# Reading a Nanobody Interface on NrdI, One Replacement at a Time

The target is NrdI, the class Ib ribonucleoside-diphosphate reductase assembly flavoprotein, from Lactobacillales.

Target sequence: MNLLYISISGNVRSFAKRIQQLSESKHQENPSFPIIQGKEIHDNSSVVQETEPYVVVVPTYLEGGNGIDSGDQEILTESLGDYLDDQTDRTLCLGIIGSGNKNFAHQYCLTAKQYAKRFNLPFLADFELRGNAKEIETIYLMIADLWQETHKIN

Starting binder, a nanobody (VHH) numbered sequentially along the chain: EVQLVESGGGLVQPGGSLRLSCAASGFTSIYYTIAWFRQAPGKEREGVSGIRLDSGSTYYADSVKGRFTISSDNAKNTVYLQMNSLRPEDTAVYYCARYGLIPVESIFDFEPLYWGKGTLVTVSS

Co-folded model of the target and the binder:
């Protein structure tokens, strides 16, 4: 299963690498656990139609606003939004995961919340910055359940 | 197969109590949130309460605080809604719904992953 992400400061890239490593370990112990493959989206990435289930991880970078009204503008991460917008069938996307910084109060994970509403996709989970070991494990187990629910693997 | 099955609905007099159950099957982890919604005839579906199973964190709509209590029995994969001091305006079809790992106070702003089929609660004198 793919994990599509964009990373500005390296936090999301670190999360993607560590959850992939955990998934490989879990799969080795029990093949019913999916392997997660990170797919980094850059400004120059060609749009490819996704053919297997995936999740999306997006960090929050905003210009303006206060997280309460409509003044919050996404910056730096637009290429991921454009990639999703160009998907003909988004039913393979299981949902959006946010990386945030709780010091930004109402703007915490706001880009992920905006994506969930914009694309009519589930908001699945949140984590701070690069995510700690607990966040990696709990988010992986949630994704694994969701993947198994959609794949008929018993 | 993921299934959410509500039970415990029925007819009750004002001031009475009911306990709803949401039985979840088709998955084994506790890394998700269950919410209760309700829809009265001619009205939009509204959030009632939610519980995040891994932390035990709970949330209640203002209209039900102090009267309704949400709880879980993780060993049985079941979430309960204890409804006390029922009023005629609580009459609705009650649905349970499943979310991922988002804060319980945010769940009513987003669409759930799965819906149950509903159980009818009628509060009438």
């Amino acid at each position: 299963m793919n994990l599509l992400y964009i990373s500005i400061s390296g936090n999301v890239r670190s999360f993607a690498k560590r959850i992939q490593q955990l998934s490989e370990s879990k799969h080795q112990e029990n093949p019913s656990f999916p392997i997660i493959q990170g797919k980094e989206i850059h400004d120059n990435s060609s749009v490819v139609q996704e053919t297997e289930p995936y999740v999306v991880v997006v960090p929050t970078y905003l210009e303006g606003g206060n997280g309460i009204d409509s003044g919050d503008q996404e910056i730096l991460t637009e290429s991921l939004g454009d990639y999703l917008d160009d998907q003909t069938d988004r039913t393979l996307c299981l949902g959006i995961i946010g990386s945030g910084n709780k010091n930004f109060a109402h703007q915490y994970c706001l880009t992920a919340k905006q994506y969930a509403k914009r694309f009519n996709l589930p908001f699945l989970a949140d984590f701070e910055l690069r995510g700690n070991a607990k966040e990696i494990e709990t988010i992986y187990l949630m994704i694994a359940d969701l993947w198994q629910e959609t794949h008929k693997i018993n | 197969e993921v299934q959410l099955v509500e039970s415990g609905g029925g007819l009750v007099q004002p001031g009475g109590s009911l306990r709803l159950s949401c039985a979840a099957s088709g998955f084994t982890s506790i890394y998700y949130t269950i919410a209760w919604f309700r829809q009265a005839p001619g009205k939009e579906r509204e959030g009632v309460s939610g519980i995040r199973l891994d932390s035990g964190s709970t949330y209640y709509a203002d209209s039900v605080k102090g009267r309704f209590t949400i709880s879980s029995d993780n060993a049985k994969n079941t979430v309960y809604l204890q409804m006390n001091s029922l009023r005629p305006e609580d009459t609705a079809v009650y649905y349970c719904a499943r979310y991922g790992l988002i804060p319980v106070e945010s769940i009513f702003d987003f669409e759930p992953l799965y819906w149950g089929k509903g159980t009818l609660v009628t509060v009438s004198s």

Every verdict on binding below rests on a computed score for a modelled interface, and the structures are modelled too; none of it has been measured.

## The CDR3 loop over L124 and M142

The first variant is L101G/F110H, two replacements in the binder's CDR3. In the starting design, binder L101 shares a backbone-to-backbone hydrogen bond with target L124 and rests its side chain against target A125, T138, I139 and M142. Binder F110 lies against target K113, A116, K117 and F123. The pair is predicted to be strongly damaging, and the starting design remains the running best. The model settles on no clear placement for this variant, so there are no new contacts to read. Both replacements give up nonpolar surface, which probably contributes, but the pair cannot say which one matters more.

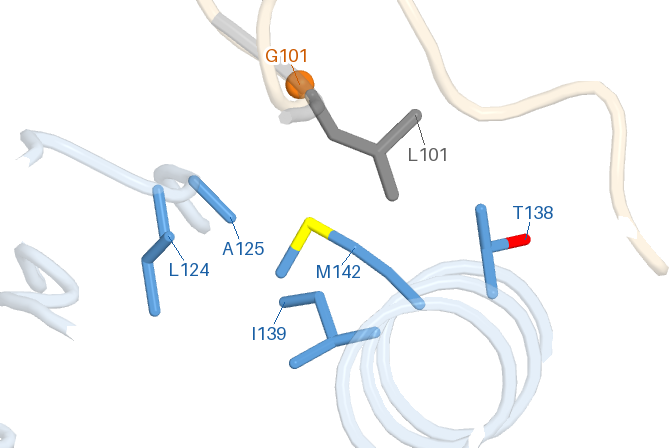
Close-up of L101G, with the old side chain in gray, the new one in orange and target residues L124, A125, T138, I139 and M142 in blue. In every panel, a dashed line is a polar contact in that particular model; the discussion ignores those that don't recur across predictions.

The next variant makes one of those replacements alone: L101G, again on the starting design. What is at stake is the leucine side chain and its four target neighbors, since glycine still has a backbone. By the model, this variant is less likely to bind than the running best, which stays in place, though the drop is smaller than for the pair. G101 keeps the backbone hydrogen bond to target L124 but loses all the side-chain contacts. Nearby, binder S29 trades its hydrogen bond to target D145 for contact with L141, binder Y31 moves from target L141 to I139, and binder Y32 reaches target M142. The likely reason for the drop is the missing nonpolar side chain.

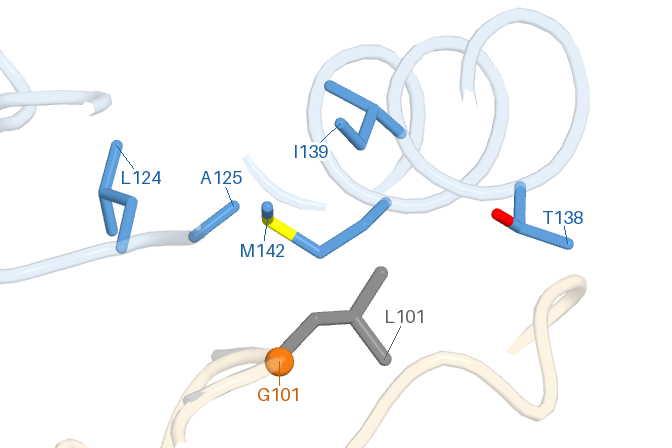
Close-up of L101G, drawn with target residues L124, A125, T138, I139 and M142.

L101F goes the other way, replacing the same leucine with a larger, aromatic residue. It is expected to be a weaker binder than the running best, which does not change. F101 keeps the backbone hydrogen bond to target L124, but its side chain now meets only target T138, and binder Y31 loses its contact with target M142. Phenylalanine is nonpolar too, so greasiness alone is not enough here; its size and shape probably suit this spot less well than leucine's.

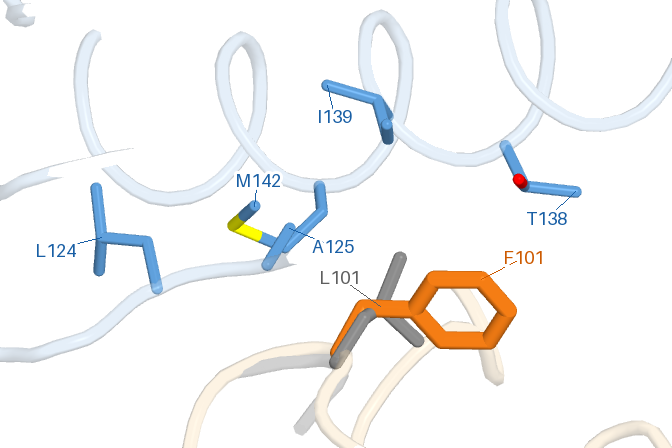
Close-up of L101F, drawn with target residues L124, A125, T138, I139 and M142.

I102V trims the neighboring CDR3 residue by one carbon. Binder I102 starts out against target F123 and L124. The replacement is predicted to be deleterious, and the running best stays as it was. V102 still touches target F123 but no longer L124, and binder F110 lets go of target A116 and K117. The interface is thinner, but these contacts alone do not establish why the prediction falls.

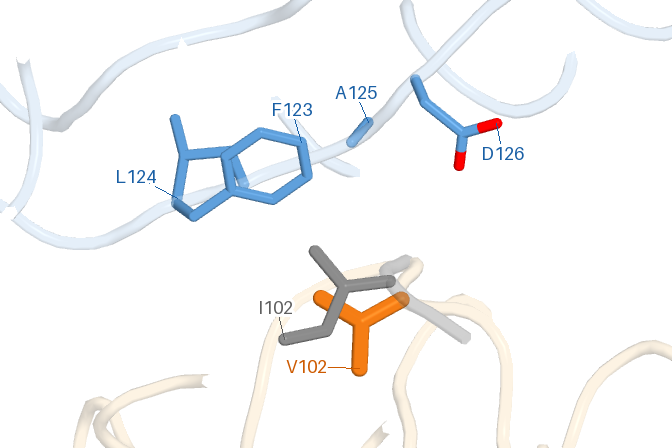
Close-up of I102V, drawn with target residues F123, L124, A125 and D126.

R98K/I102P pairs a second replacement at position 102 with one at the base of CDR3. Binder R98 forms a salt bridge with target E149, while I102 has the contacts just described. The pair is predicted to be advantageous, and this variant becomes the running best. K98 keeps the salt bridge to target E149. P102 touches target F123 and, like valine, not L124, so losing L124 cannot by itself be what harms a design. Binder S29 also loses a hydrogen bond made by its backbone to target D145. Proline's stiffness may help hold the loop, but the two replacements were not separated.

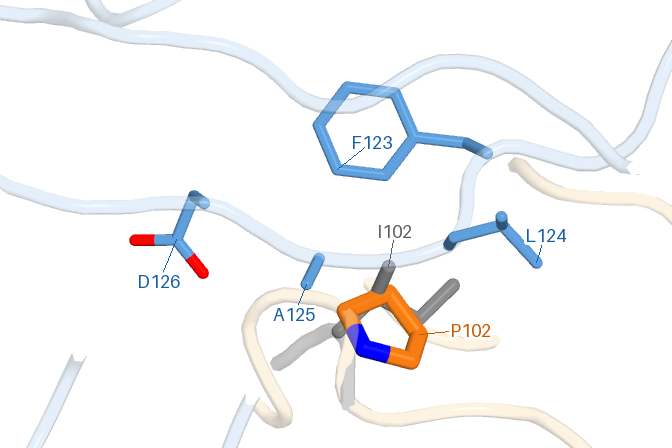
Close-up of I102P, drawn with target residues F123, L124, A125 and D126.

G100A adds a single methyl group in CDR3, where binder G100 only grazes target L124 and M142. The variant is more likely to bind, by the model, and takes over as the running best. A100 now sits firmly against both target residues, although binder L101 loses its contact with target T138. The probable gain is a little nonpolar surface placed against two nonpolar side chains.

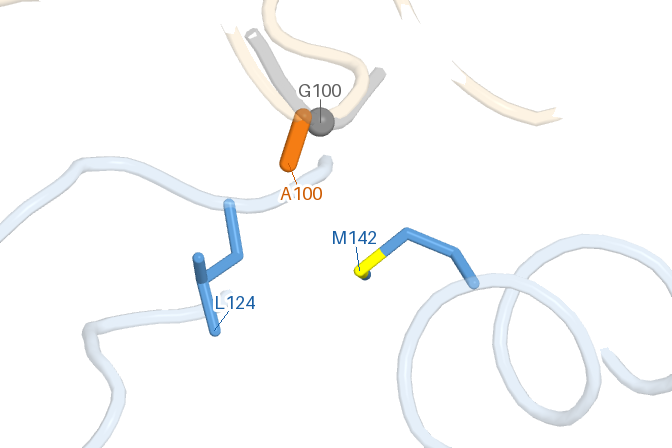
Close-up of G100A, drawn with target residues L124 and M142.

## CDR1 beside D145, and the far side of CDR3

S29H moves the lesson to CDR1. Binder S29 forms a hydrogen bond with target D145 and lies against it. The replacement is predicted to be damaging, and the running best holds. H29 touches target F33 and D145 but has lost the hydrogen bond, while binder K98 gains a salt bridge with target D145. New contacts evidently do not guarantee a better prediction. Histidine is much bulkier than serine, and that may be the difficulty.

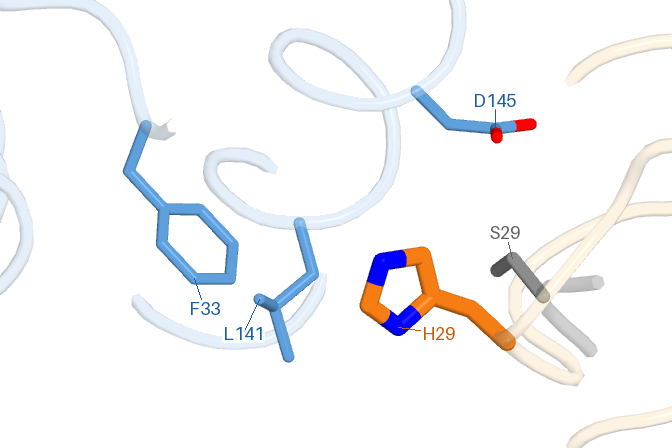
Close-up of S29H, drawn with target residues F33, L141 and D145.

K98H/P103V/F110M/Y114I changes four CDR3 positions together. In the running best, K98 has its salt bridge with target E149, P103 rests against target F123 and D126, F110 lies on target K113 and F123, and Y114 forms a hydrogen bond with target E149. This variant is expected to be a far weaker binder, so the running best is kept. No clear placement emerges from the model. Three of the replacements remove charge, aromatic surface or a hydrogen-bonding group, which may contribute, but the blame cannot be divided among the four.

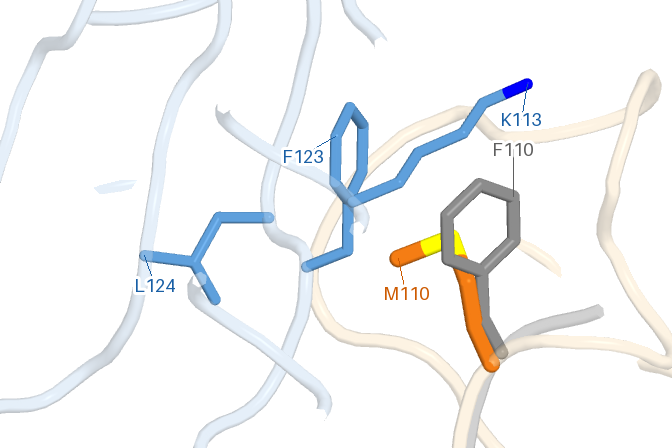
Close-up of F110M, with the variant laid onto the earlier design's pose and target residues K113, F123 and L124 drawn.

E111K reverses a charge at a CDR3 position with no steady partner on the target. It is predicted to be neutral, and the running best stays. The side chain of K111 now forms a hydrogen bond to the backbone of target N120 and lies against that residue, and binder L113 picks up target L146. The added contacts appear to be worth little on their own.

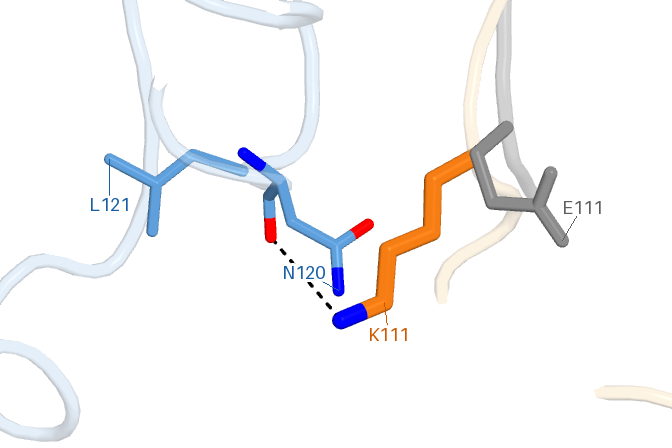
Close-up of E111K, drawn with target residues N120 and L121.

S29G/P103Q/S106M/Y114V combines one CDR1 replacement with three in CDR3. Binder S29, P103 and Y114 have the contacts already described, and S106 only brushes target K113. By the model, the variant is about as likely to bind as the running best, which is retained. G29 merely grazes target D145, and V114 has no steady contact. Q103 forms hydrogen bonds with target Y108 and D126, along with one from its backbone to D126, and M106 reaches target Y108, K113 and F123. Gains and losses may offset each other, though the contacts cannot prove it.

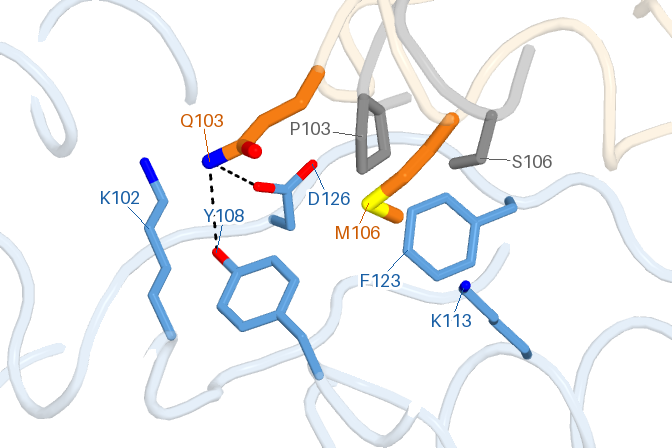
Close-up of P103Q and S106M, drawn with target residues K102, Y108, K113, F123 and D126.

S29P/Y31D/L101F/Y114M works mostly at the CDR1 side. Binder Y31 covers target T138, L141 and M142, L101 touches target M142 and keeps its backbone bond to L124, and S29 and Y114 hydrogen-bond to target D145 and E149 respectively. The combination is predicted to be severely deleterious, leaving the running best unchanged. The whole pose shifts. P29, D31 and M114 have no steady target contact, and binder V2 loses target E149. F101 keeps the backbone bond and touches target A125, T138 and M142, while binder I30 reaches target L141 and D145. Swapping an aromatic residue for a small charged one at 31 is a plausible contributor, but not an isolated one.

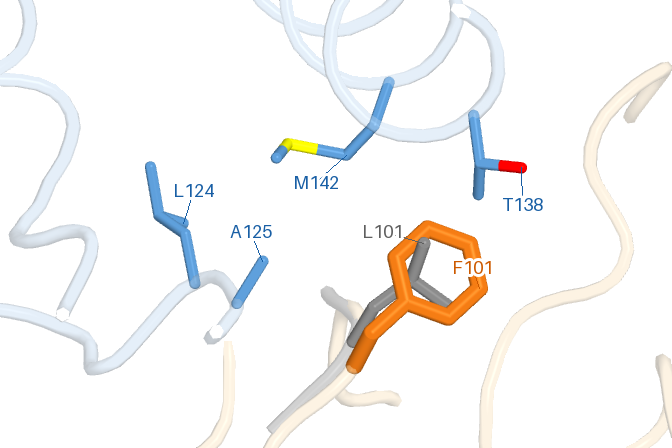
Close-up of L101F, drawn with target residues L124, A125, T138 and M142.

## Positions 103 and 110, around F123

P103I tests a single CDR3 position. Binder P103 rests against target F123 and D126. The replacement is predicted to be highly damaging, and the running best does not move. The model finds no clear placement, so the cause can only be guessed: isoleucine is bulkier than proline and greasy, perhaps a poor neighbor for the charged D126.

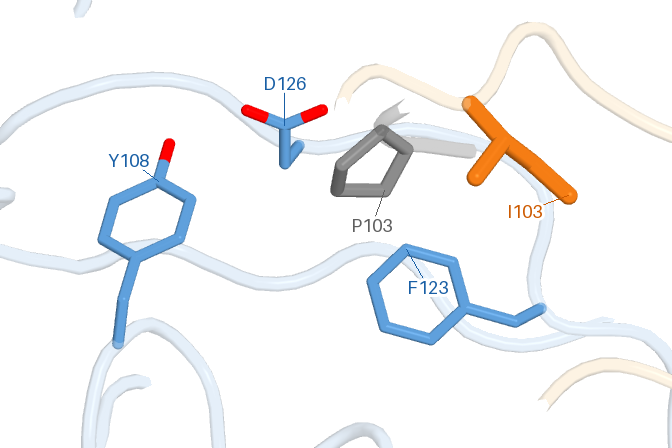
Close-up of P103I, with the variant laid onto the earlier design's pose and target residues Y108, F123 and D126 drawn.

S29A/F110H removes the serine's hydrogen bond to target D145 and replaces the phenylalanine that lies on target K113 and F123. It is expected to be a much weaker binder, and the running best stands. A29 still touches target D145, and H110 still touches K113 and F123, but binder P102 loses F123. The contact list barely explains so large a drop. Histidine is more polar than phenylalanine and may suit this nonpolar contact less well, though the pair leaves that open.

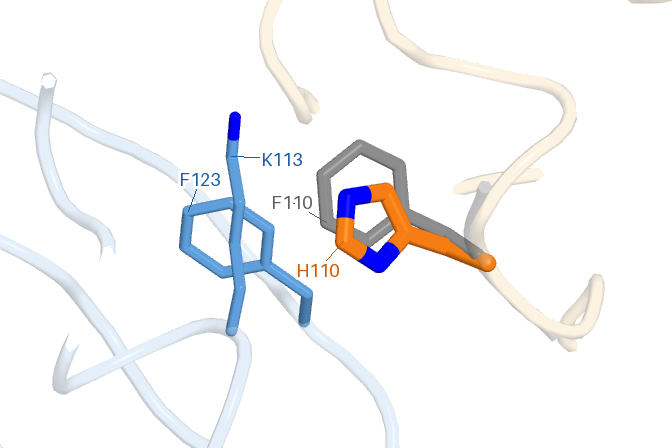
Close-up of F110H, drawn with target residues K113 and F123.

Y31M/R52H/A100M/D109W spans all three CDRs. Binder Y31 covers target T138, L141 and M142, A100 sits against target L124 and M142, R52 in CDR2 grazes target T138, and D109 has no steady contact. The variant is far less likely to bind, by the model, and the running best remains. No clear placement results. Methionine is much larger than alanine and could crowd position 100, but any of the four may be responsible.

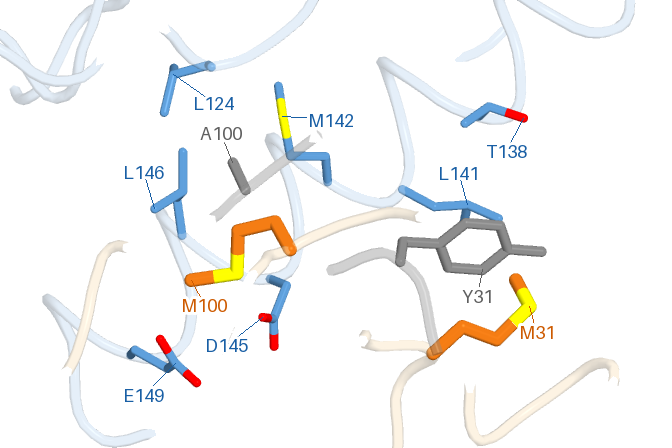
Close-up of A100M and Y31M, drawn with target residues L124, T138, L141, M142, D145, L146 and E149.

S106T adds a methyl group to the CDR3 serine that only brushes target K113. It is predicted to be tolerated, with no real change, and the running best is kept. T106 makes fuller contact with target K113, and binder F110 regains target A116 and K117. This extra contact seems to carry little weight.

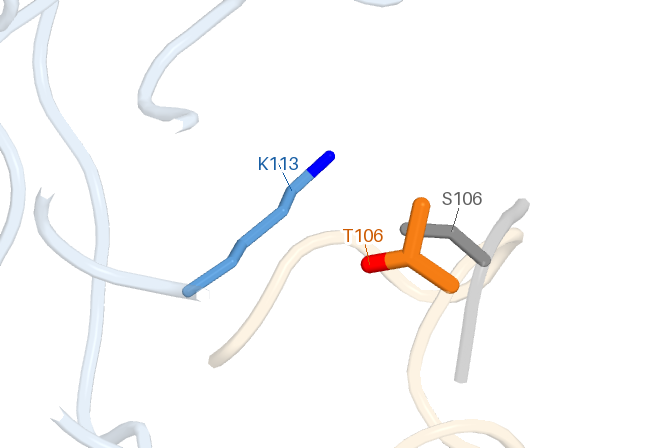
Close-up of S106T, drawn with target residue K113.

S29I/Y32F/P102G/P103N replaces two CDR1 residues and both CDR3 prolines. Binder P102 touches target F123, P103 touches F123 and D126, S29 bonds to D145, and Y32 has no steady target contact. The set is predicted to be profoundly damaging, so the running best stays. F32 gains target M142, D145 and L146, and binder L101 gains A125 and T138. Binder D54 also reaches T138, which Y31 loses. I29 has no steady contact, G102 only skims its neighbors, and N103 keeps a backbone hydrogen bond to target D126. Contacts were gained as well as lost, so counting them does not explain the result. Losing two stiff prolines may loosen the loop.

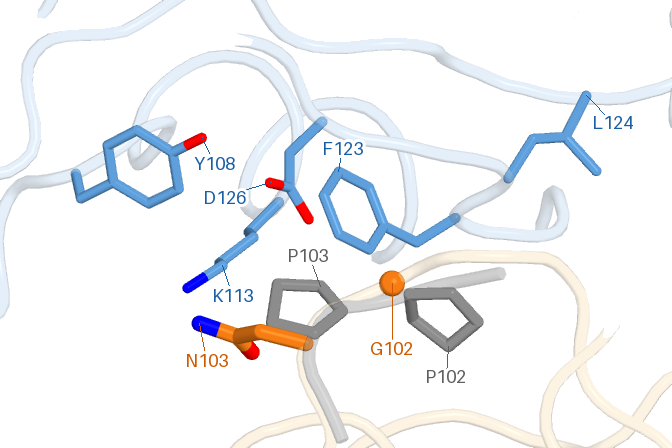
Close-up of P102G and P103N, drawn with target residues Y108, K113, F123, L124 and D126.

S29G/S106T/F110Y/E111K joins four replacements. In the running best, S29 bonds to target D145, S106 brushes target K113, F110 lies on target K113 and F123, and E111 has no steady partner. The variant is predicted to be beneficial and becomes the new running best. Y110 keeps both of F110's target contacts, and K111 again bonds through its side chain to the backbone of target N120. G29 and T106 only graze the target, and binder Y114 loses its hydrogen bond to target E149. S106T and E111K were each neutral alone, so F110Y, which keeps the aromatic ring, or the combination may supply the gain; no variant isolates it.

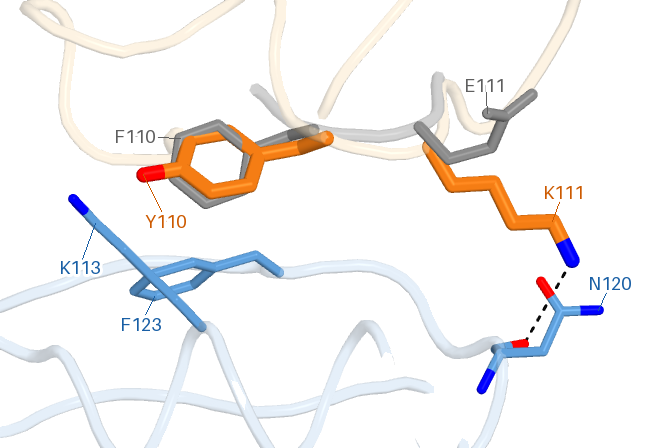
Close-up of F110Y and E111K, drawn with target residues K113, N120 and F123.

## The assembled interface

This variant is the overall best. It differs from the starting design by S29G/R98K/G100A/I102P/S106T/F110Y/E111K and is predicted to be a far stronger binder.

Best design: EVQLVESGGGLVQPGGSLRLSCAASGFTGIYYTIAWFRQAPGKEREGVSGIRLDSGSTYYADSVKGRFTISSDNAKNTVYLQMNSLRPEDTAVYYCAKYALPPVETIFDYKPLYWGKGTLVTVSS

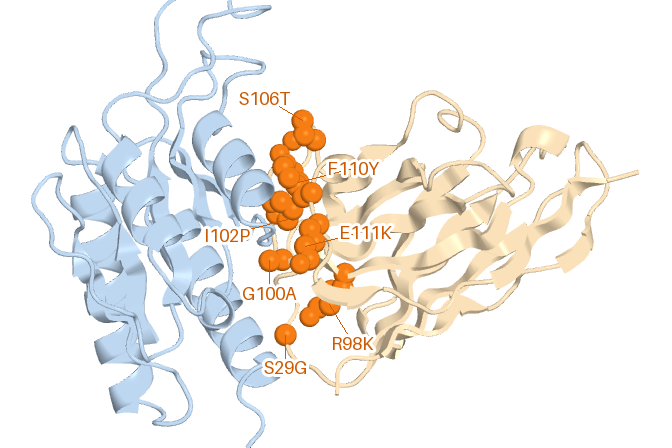
The whole final complex, with the target in pale blue, the binder in pale orange and the side chains that differ from the start shown as orange spheres.

## What this target wants from a binder

The predictions favor a CDR3 that fits a nonpolar surface closely. At 101, leucine is preferred: glycine is too little and phenylalanine appears to fit less well, even with the backbone bond to target L124 intact. At 100, alanine improves on glycine against target L124 and M142; methionine appeared only in a failing combination, so avoiding bulk there is a reasonable caution.

Near target F123, proline is favored at 102, although its gain came together with R98K. Proline also serves well at 103. Isoleucine there is predicted to be very damaging, while glutamine was tolerated in company. At 110, an aromatic residue is the safest choice against target K113 and F123. Histidine appeared in two strongly damaging pairs, and adding it to L101G made the prediction worse still.

Charge matters at the edge. A basic residue at 98 can pair with target E149, and lysine does so in the best design. Lysine at 111 can reach the backbone of target N120, but is neutral alone.

In CDR1, tyrosine at 31 covers target T138, L141 and M142; its replacements failed only in combinations, so its importance is likely rather than shown. At 29, small is the better guess: histidine is predicted to be harmful, while glycine sits in both a neutral variant and the best one. The hydrogen bonds from S29 to target D145 and from Y114 to target E149 therefore look dispensable.

Above all, avoid judging a replacement by the number of contacts it gains. Here the predictions reward fit at 100 and 101 more reliably than added reach at the rim.